# Nanobody substitutions against flagellar protein FliT

The target was the flagellar protein FliT from Enterobacteriaceae.

Target sequence: MSPYVELISRWQNVVLLSQSLLELAERGEWDLLLEQEVAYLQGIEILNANPIPPGTAKSVQDMLQQNLEQILANEQALKSLLQQRLDELSSLIGQSSRQQTLNHTYGHLSGQLLVPDAPQ

Starting nanobody (VHH), numbered sequentially along the chain: QVQLQESGGGLVQPGGSLRLSCAASGFTFSTEQMSWVRQAPGEGREWVSSILTSDGSTFYADSVKGRFTIARDNVKNTLYLLMDSLKSDDTAVYYCARLTQSSSGRTPTYWGQGTQVTVSS

In silico complex, binder last:
């Protein structure tokens, strides 16, 4: 019976959660991602509150280091996908606001409304 | 090309047993952290068990400890899960997974296609 069951379980569950978030982001399932993010953050807090004990066997320490590297890689990929999504939404919102401002500001000068998509 | 293929699932009554297998290829099996992970309908993935294939050290989630046994065969590159005393809560698709690689390279986690285990009265 390994004395490391709880330690390893915490780390394995966080690896699984990080992978689930990344897969949801890759599929664009943002609502499901937000639901899973709560469990992920709770898992991270548990890891932070329960540091690896100093007497942990070297093979287990090496295994958990690999788990950490996987979590960090998944987080980096996830942050990149989230940033791309935010940039896309901000561009669409800015485009819409700019077009409305042009129509409001300049529509009366010609006696007609400007075409909403002026750039061709 | 990394490939993992699970088999051995089925329909079984409570208290029954099943033996799952996972054929692995495309990587060095004998130096890996190999795992079984399960997913019930409408739920997240749950870690079940892991083995360090190099020295045979085994680890189990509390929910399956004492009922499930993980094993490996480094000659056949095969991971096993012997499931005893099955309960309805064990109903899920079971996946063989390589969650991390023992070499220092960054390798994506790989999953098999899964095998269905159904425990019903």
């Amino acid at each position: 019976m390994s004395p490391y069951v709880e330690l390893i379980s915490r780390w394995q569950n966080v690896v699984l959660l990080s992978q689930s978030l990344l897969e949801l982001a890759e599929r664009g399932e943002w609502d499901l991602l937000l639901e899973q993010e709560v469990a992920y953050l709770q898992g991270i807090e548990i890891l932070n509150a329960n540091p690896i004990p100093p007497g942990t066997a070297k093979s287990v320490q090496d295994m958990l280091q690999q788990n950490l590297e996987q979590i960090l890689a998944n987080e980096q990929a996830l942050k990149s996908l989230l940033q791309q999504r935010l940039d896309e939404l901000s561009s669409l919102i800015g485009q819409s606001s700019r077009q409305q401002t042009l129509n409001h500001t300049y529509g009366h000068l010609s006696g007609q409304l400007l075409v909403p998509d002026a750039p061709q | 090309q990394v490939q993992l293929q699970e088999s051995g699932g089925g329909l079984v009554q409570p208290g029954g047993s099943l033996r799952l297998s996972c054929a692995a290829s495309g990587f060095t099996f004998s130096t890996e952290q190999m795992s079984w992970v399960r997913q019930a309908p409408g739920e997240g993935r749950e870690w079940v068990s892991s083995i360090l294939t190099s020295d045979g050290s085994t680890f189990y989630a509390d929910s399956v400890k004492g009922r499930f046994t993980i094993a490996r065969d480094n000659v056949k590159n095969t991971l096993y899960l012997l499931m005893d005393s099955l309960k309805s809560d064990d109903t899920a698709v079971y996946y063989c997974a390589r969650l991390t690689q023992s070499s220092s390279g960054r390798t994506p986690t790989y999953w098999g296609q899964g095998t269905q285990v159904t425990v019903s009265s």

All structures and changes in binding described here were predicted, not measured.

## Trial 1: T107W

T107W enlarged a CDR3 threonine that only grazed target Q70. Here is what it did to this binder: it sharply lowered predicted affinity. The variant could not be placed reliably on FliT, so there were no contacts to explain the loss. The starting design remained the parent sequence.

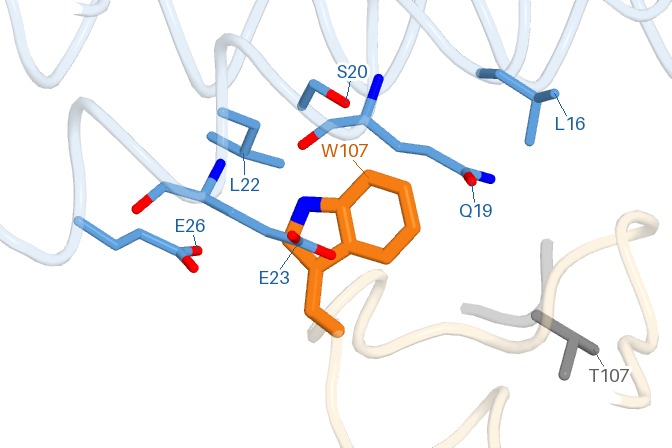
T107W overlaid on the parent's pose near target Q19, L22 and E23, with the old side chain gray, the new one orange and target residues blue. Only one of the repeated predictions is pictured each time, with dashes for its possible hydrogen bonds; some don't hold up in repeat predictions, and the text doesn't count them.

## Trial 2: S50H, Q101T and T109Y

S50H changed a CDR2 serine that lightly touched target Q12. In CDR3, Q101T changed a residue with no stable contact, and T109Y one that hydrogen-bonded to and rested against target Q19. Together the substitutions severely compromised predicted affinity and were dropped. No dependable binding mode emerged. The larger rings may have crowded the interface, but no single change could be blamed.

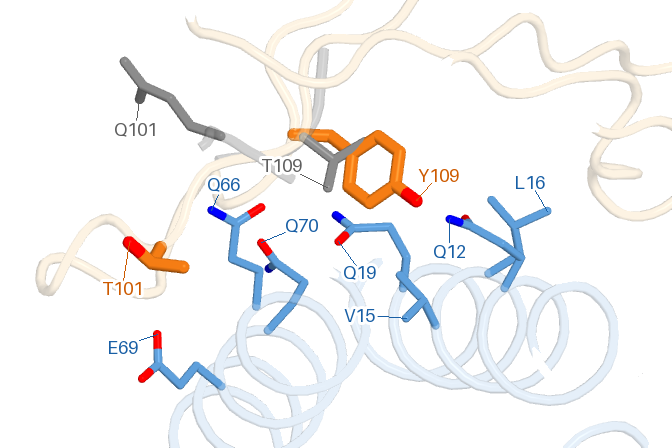
T109Y and Q101T, with target residues including Q19, Q66 and Q70.

## Trial 3: L52V

L52V shortened a CDR2 leucine that lay against target M63. Our model estimated that it diminished binding, and the leucine was kept. The variant's placement was uncertain, but valine, shorter and branched closer to the backbone, may have been less able to reach the methionine.

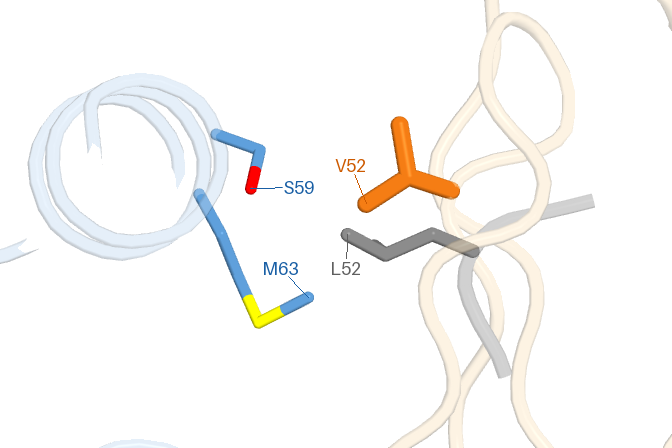
L52V with target S59 and M63.

## Trial 4: S50Y

S50Y put an aromatic ring in place of the small CDR2 serine that brushed target Q12. Relative to the parent sequence, it made the nanobody a poorer predicted binder and was discarded. No clear pose was obtained, though one possible reason was a lack of room for tyrosine beside the target helix.

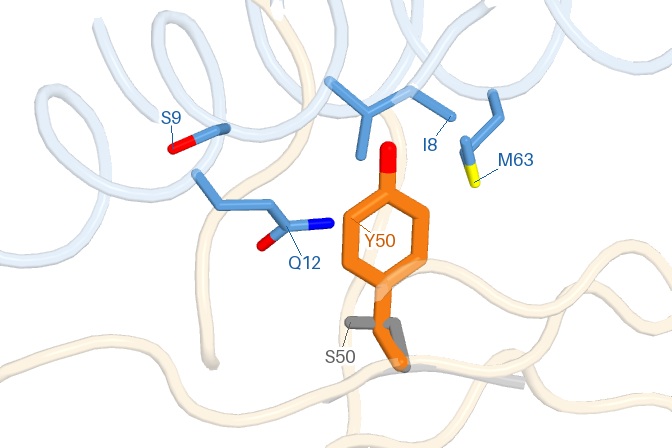
S50Y overlaid on the parent's pose, with target I8, S9, Q12 and M63.

## Trial 5: T109I

T109I replaced the CDR3 threonine that hydrogen-bonded to and packed against target Q19. The variant was predicted to perform better than the parent sequence and took its place. Isoleucine gave up the hydrogen bond but lay against both target Q19 and Q70. In this background, the broader contact probably outweighed the lost polar one.

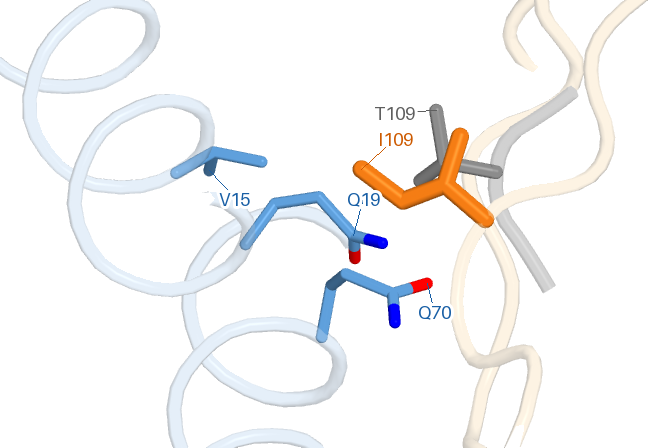
T109I with target V15, Q19 and Q70.

## Trial 6: L52P, T100L and R106M

L52P replaced the CDR2 leucine resting on target S59 and M63. In CDR3, T100L changed a residue whose contact with target Q70 was a backbone hydrogen bond, and R106M removed an arginine that skimmed target E26. The set greatly lowered predicted affinity and was not kept. No reliable complex was modelled. Proline may have distorted CDR2, but its effect could not be separated from the other two.

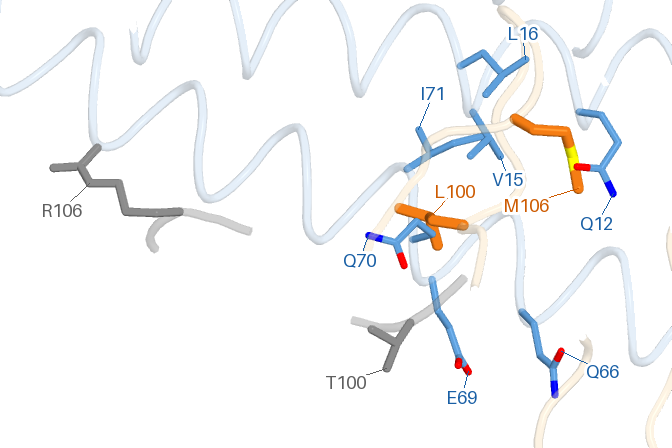
R106M and T100L overlaid on the parent's pose, with target residues including Q66, E69 and Q70.

## Trial 7: E32K

E32K reversed the charge of a CDR1 residue that had no consistent contact with FliT. The substitution severely compromised predicted affinity, so the parent sequence stood. The variant had no well-defined pose, and the contacts did not explain the drop.

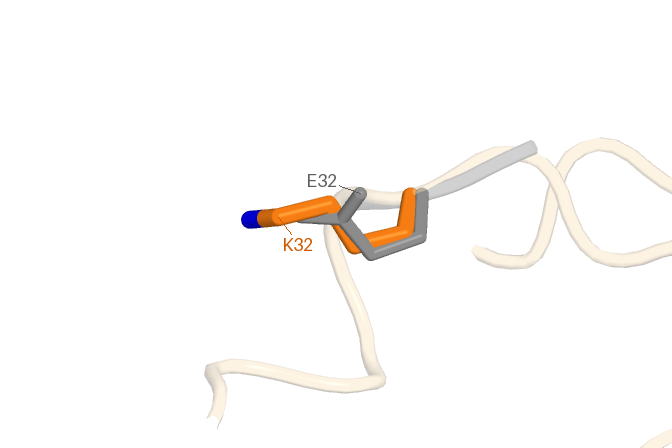
E32K overlaid on the parent's pose, with no target residue near enough to be drawn.

## Trial 8: F29Y, E32K and T107W

This trial combined F29Y and E32K in CDR1 with T107W in CDR3. None of the old residues touched FliT steadily. Our model estimated that the combination boosted binding, and all three substitutions entered the parent sequence.

Binder K32 now lay against target Q66, and binder W107 against target Q66 and E69, while binder Y29 made no lasting contact. Binder L99 also settled against target Q66 and Q70. In exchange, binder Q33 and T100 lost their hydrogen bonds to target Q12 and Q70 respectively, and binder I109 came off target Q19.

The gain plausibly came from fuller coverage of the helix around target Q66, since long glutamine and glutamate side chains offer packing surface as well as polar tips. E32K and T107W had each fared far worse alone, which suggested that their effects depended on the surrounding sequence. F29Y was never tried alone, so none of the three could take the credit.

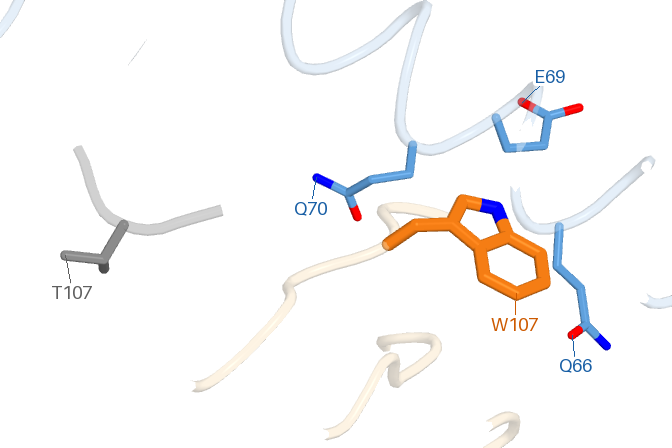
T107W with target Q66, E69 and Q70, the old binder overlaid on the new pose.

## Trial 9: W107Q

W107Q exchanged the CDR3 tryptophan lying on target Q66 and E69 for a flexible amide. Relative to the parent sequence, it made the nanobody a poorer predicted binder and was dropped. The nanobody docked differently, with its Q107 against target N13. The broad indole ring had probably helped hold CDR3 in its previous position.

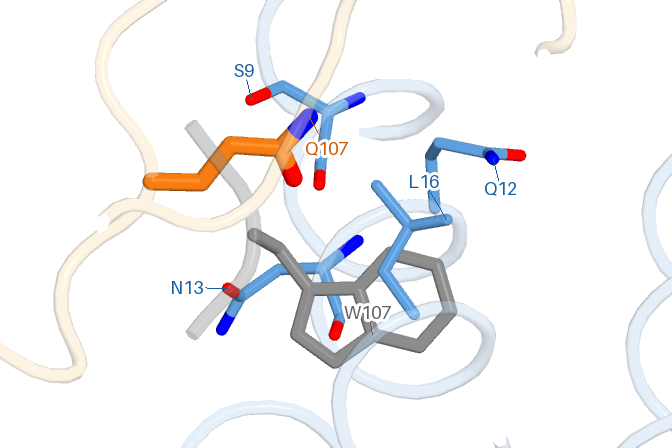
W107Q with target S9, Q12, N13 and L16, the old binder overlaid on the new pose.

## Trial 10: K32H

K32H replaced the CDR1 lysine that leaned on target Q66. The variant was predicted to perform about on par with the parent sequence, which was retained. Histidine kept that contact and added a hydrogen bond to the same glutamine. Binder R45 gained a hydrogen bond to target S20, and binder W107 reached target Q70. The extra contacts brought no clear benefit, but lysine's full positive charge appeared dispensable.

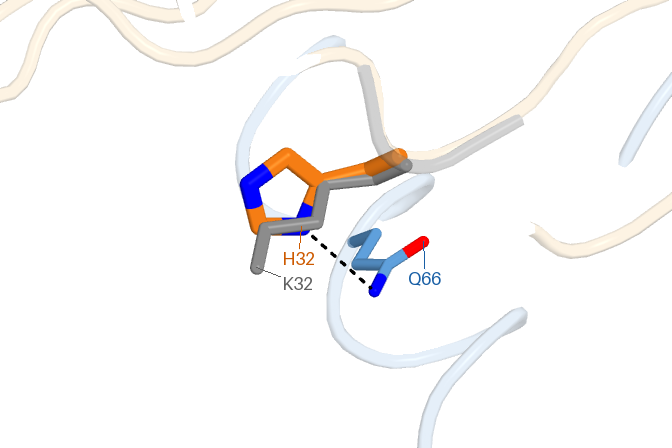
K32H with target Q66.

## Trial 11: F59Y

F59Y added a hydroxyl to the CDR2 phenylalanine seated on target I8, V60 and M63. Here is what it did to this binder: it greatly lowered predicted affinity. Tyrosine kept those contacts and added a hydrogen bond to target S59, so the contacts alone did not account for the loss. Bringing a hydroxyl against this hydrophobic patch may have cost more than the bond returned. Phenylalanine was kept.

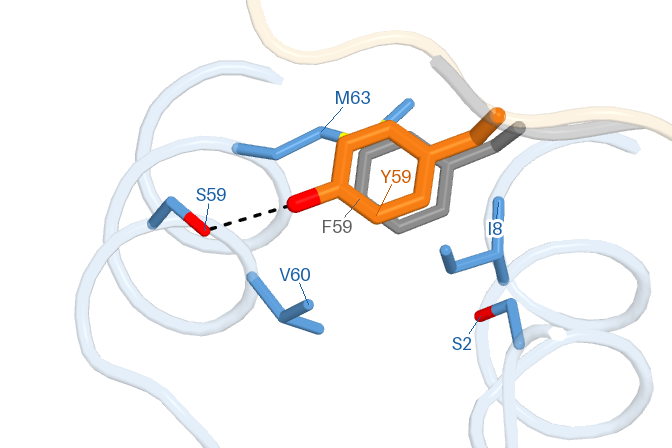
F59Y with target S2, I8, S59, V60 and M63.

## Trial 12: I109T

I109T restored the starting threonine in CDR3, where isoleucine now packed only against target Q70. The substitution boosted predicted affinity and was carried forward. Threonine hydrogen-bonded to target Q70, binder F59 gained contact with target S59, and binder K32 drew away from target Q66. With isoleucine no longer spanning two glutamines as it had in trial 5, a hydroxyl was probably the better partner for the remaining amide.

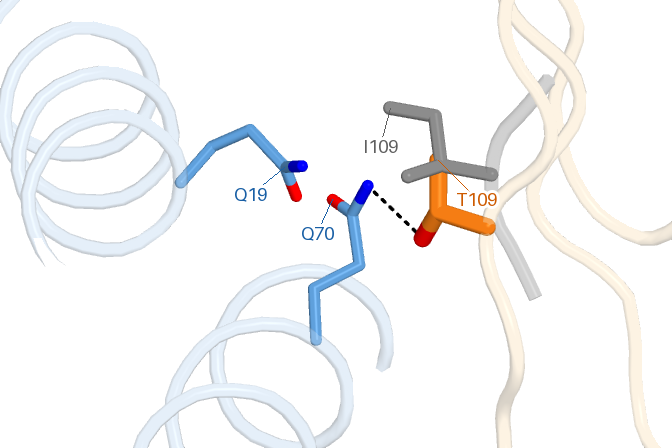
I109T with target Q19 and Q70.

## Trial 13: D55S

D55S removed the charge from a CDR2 aspartate in marginal contact with target S59. Our model estimated that it strongly diminished binding, and it was not kept. The nanobody took a different pose, with its S55 hydrogen-bonded to target Q66. Aspartate may have supported the loop's shape or the charge balance, as its slight direct contact explained little.

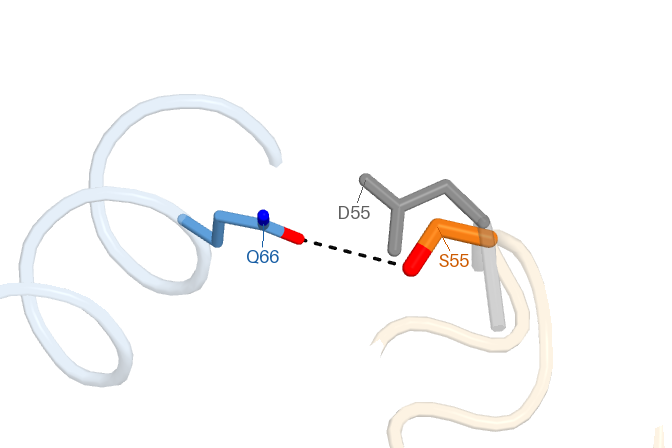
D55S with target Q66, the old binder overlaid on the new pose.

## Trial 14: Q33Y

Q33Y replaced a CDR1 glutamine that lay against target Q66 and hydrogen-bonded to target Q66, N67 and the backbone of M63. Relative to the parent sequence, it made the nanobody a far poorer predicted binder and was discarded. In a different pose, tyrosine touched target Q12, V15, L16 and N67, with a hydrogen bond only to the last. The rigid ring probably could not reproduce the network made by glutamine's amide.

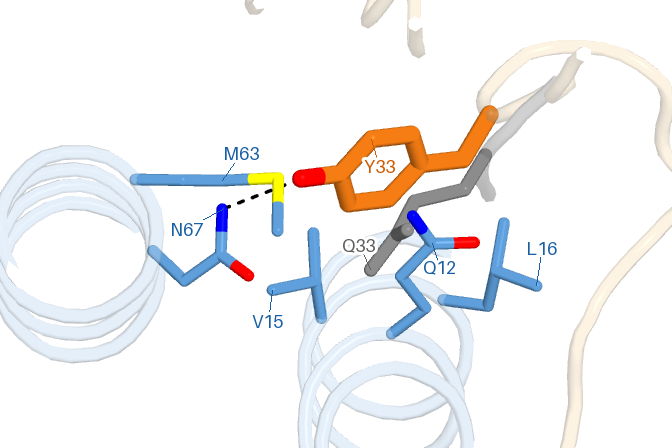
Q33Y with target Q12, V15, L16, M63 and N67, the old binder overlaid on the new pose.

## Trial 15: W107N

W107N put a short amide in place of the CDR3 tryptophan covering target Q66 and E69. The variant was predicted to perform worse than the parent sequence, so tryptophan stayed. The pose changed, bringing binder N107 against target L16. As in trial 9, a smaller polar side chain seemed unable to replace the ring's packing surface.

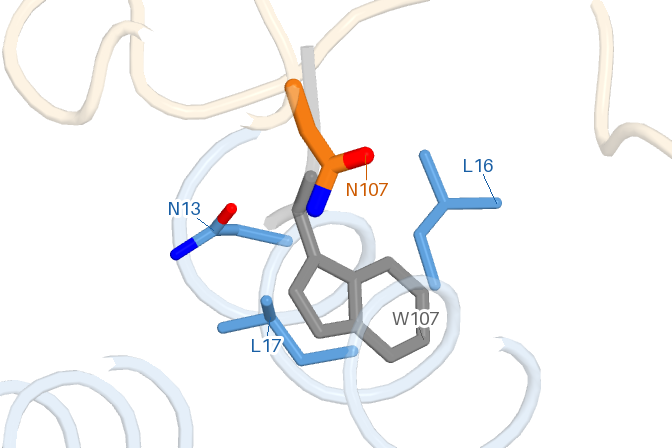
W107N with target N13, L16 and L17, the old binder overlaid on the new pose.

## Trial 16: Q33D

Q33D placed a shorter, acidic residue at the CDR1 position that hydrogen-bonded to target M63, Q66 and N67. It sharply lowered predicted affinity and was dropped. Aspartate only grazed target M63 and Q66, and the pose shifted. Binder F59 left target S59 and M63 and picked up target Y4, while binder L99 lost target Q66. New hydrogen bonds, a backbone one between binder W47 and target N13 and another between binder D55 and target S59, did not compensate. Aspartate likely lacked both the reach and the hydrogen-bond donor that the site required.

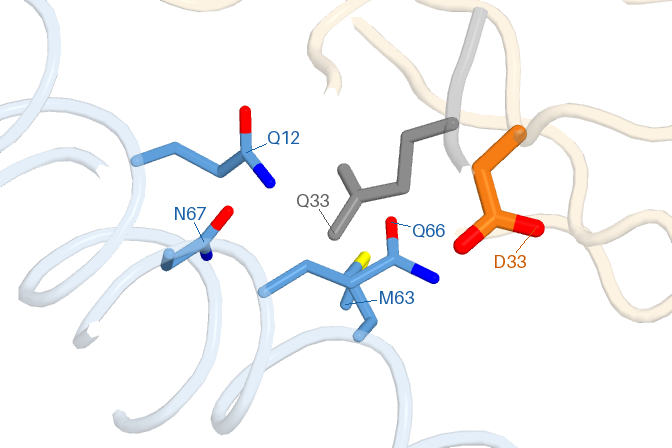
Q33D with target Q12, M63, Q66 and N67.

## The best design and what the predictions favored

The best design came from trial 12. It differed from the start by F29Y, E32K and T107W, was predicted to bind far better, and had a confidently modelled interface.

Final sequence: QVQLQESGGGLVQPGGSLRLSCAASGFTYSTKQMSWVRQAPGEGREWVSSILTSDGSTFYADSVKGRFTIARDNVKNTLYLLMDSLKSDDTAVYYCARLTQSSSGRWPTYWGQGTQVTVSS

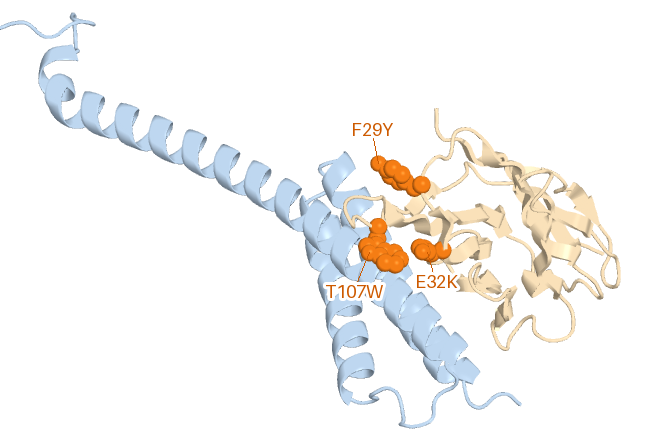
The final complex, with FliT pale blue, the nanobody pale orange and side chains that differ from the start as orange spheres.

The predictions favored a binder that covered FliT's helices with both framework and loops. In the framework, which was never varied, binder W47 lay on target I8, S9 and Q12, binder V37 and W111 met target L16, and binder R45 formed a salt bridge with target E23.

Around target M63, they favored nonpolar CDR2 side chains: leucine over valine at binder position 52, and phenylalanine over tyrosine at 59. Along target Q66 to Q70, they favored a hydrogen-bonding glutamine at binder position 33 and broad packing from binder L99 and W107, although tryptophan helped only in designs that also carried the CDR1 changes. Binder position 109 also depended on context, with threonine preferred in the final setting, while position 32 accepted lysine or histidine about equally where they were compared.

The predictions disfavored a bulky ring at binder S50, which finally hydrogen-bonded to target Q12. They also disfavored tyrosine or aspartate at binder position 33, serine at 55 and amides at 107, all of which made new contacts or kept faint ones but moved the nanobody out of its preferred pose.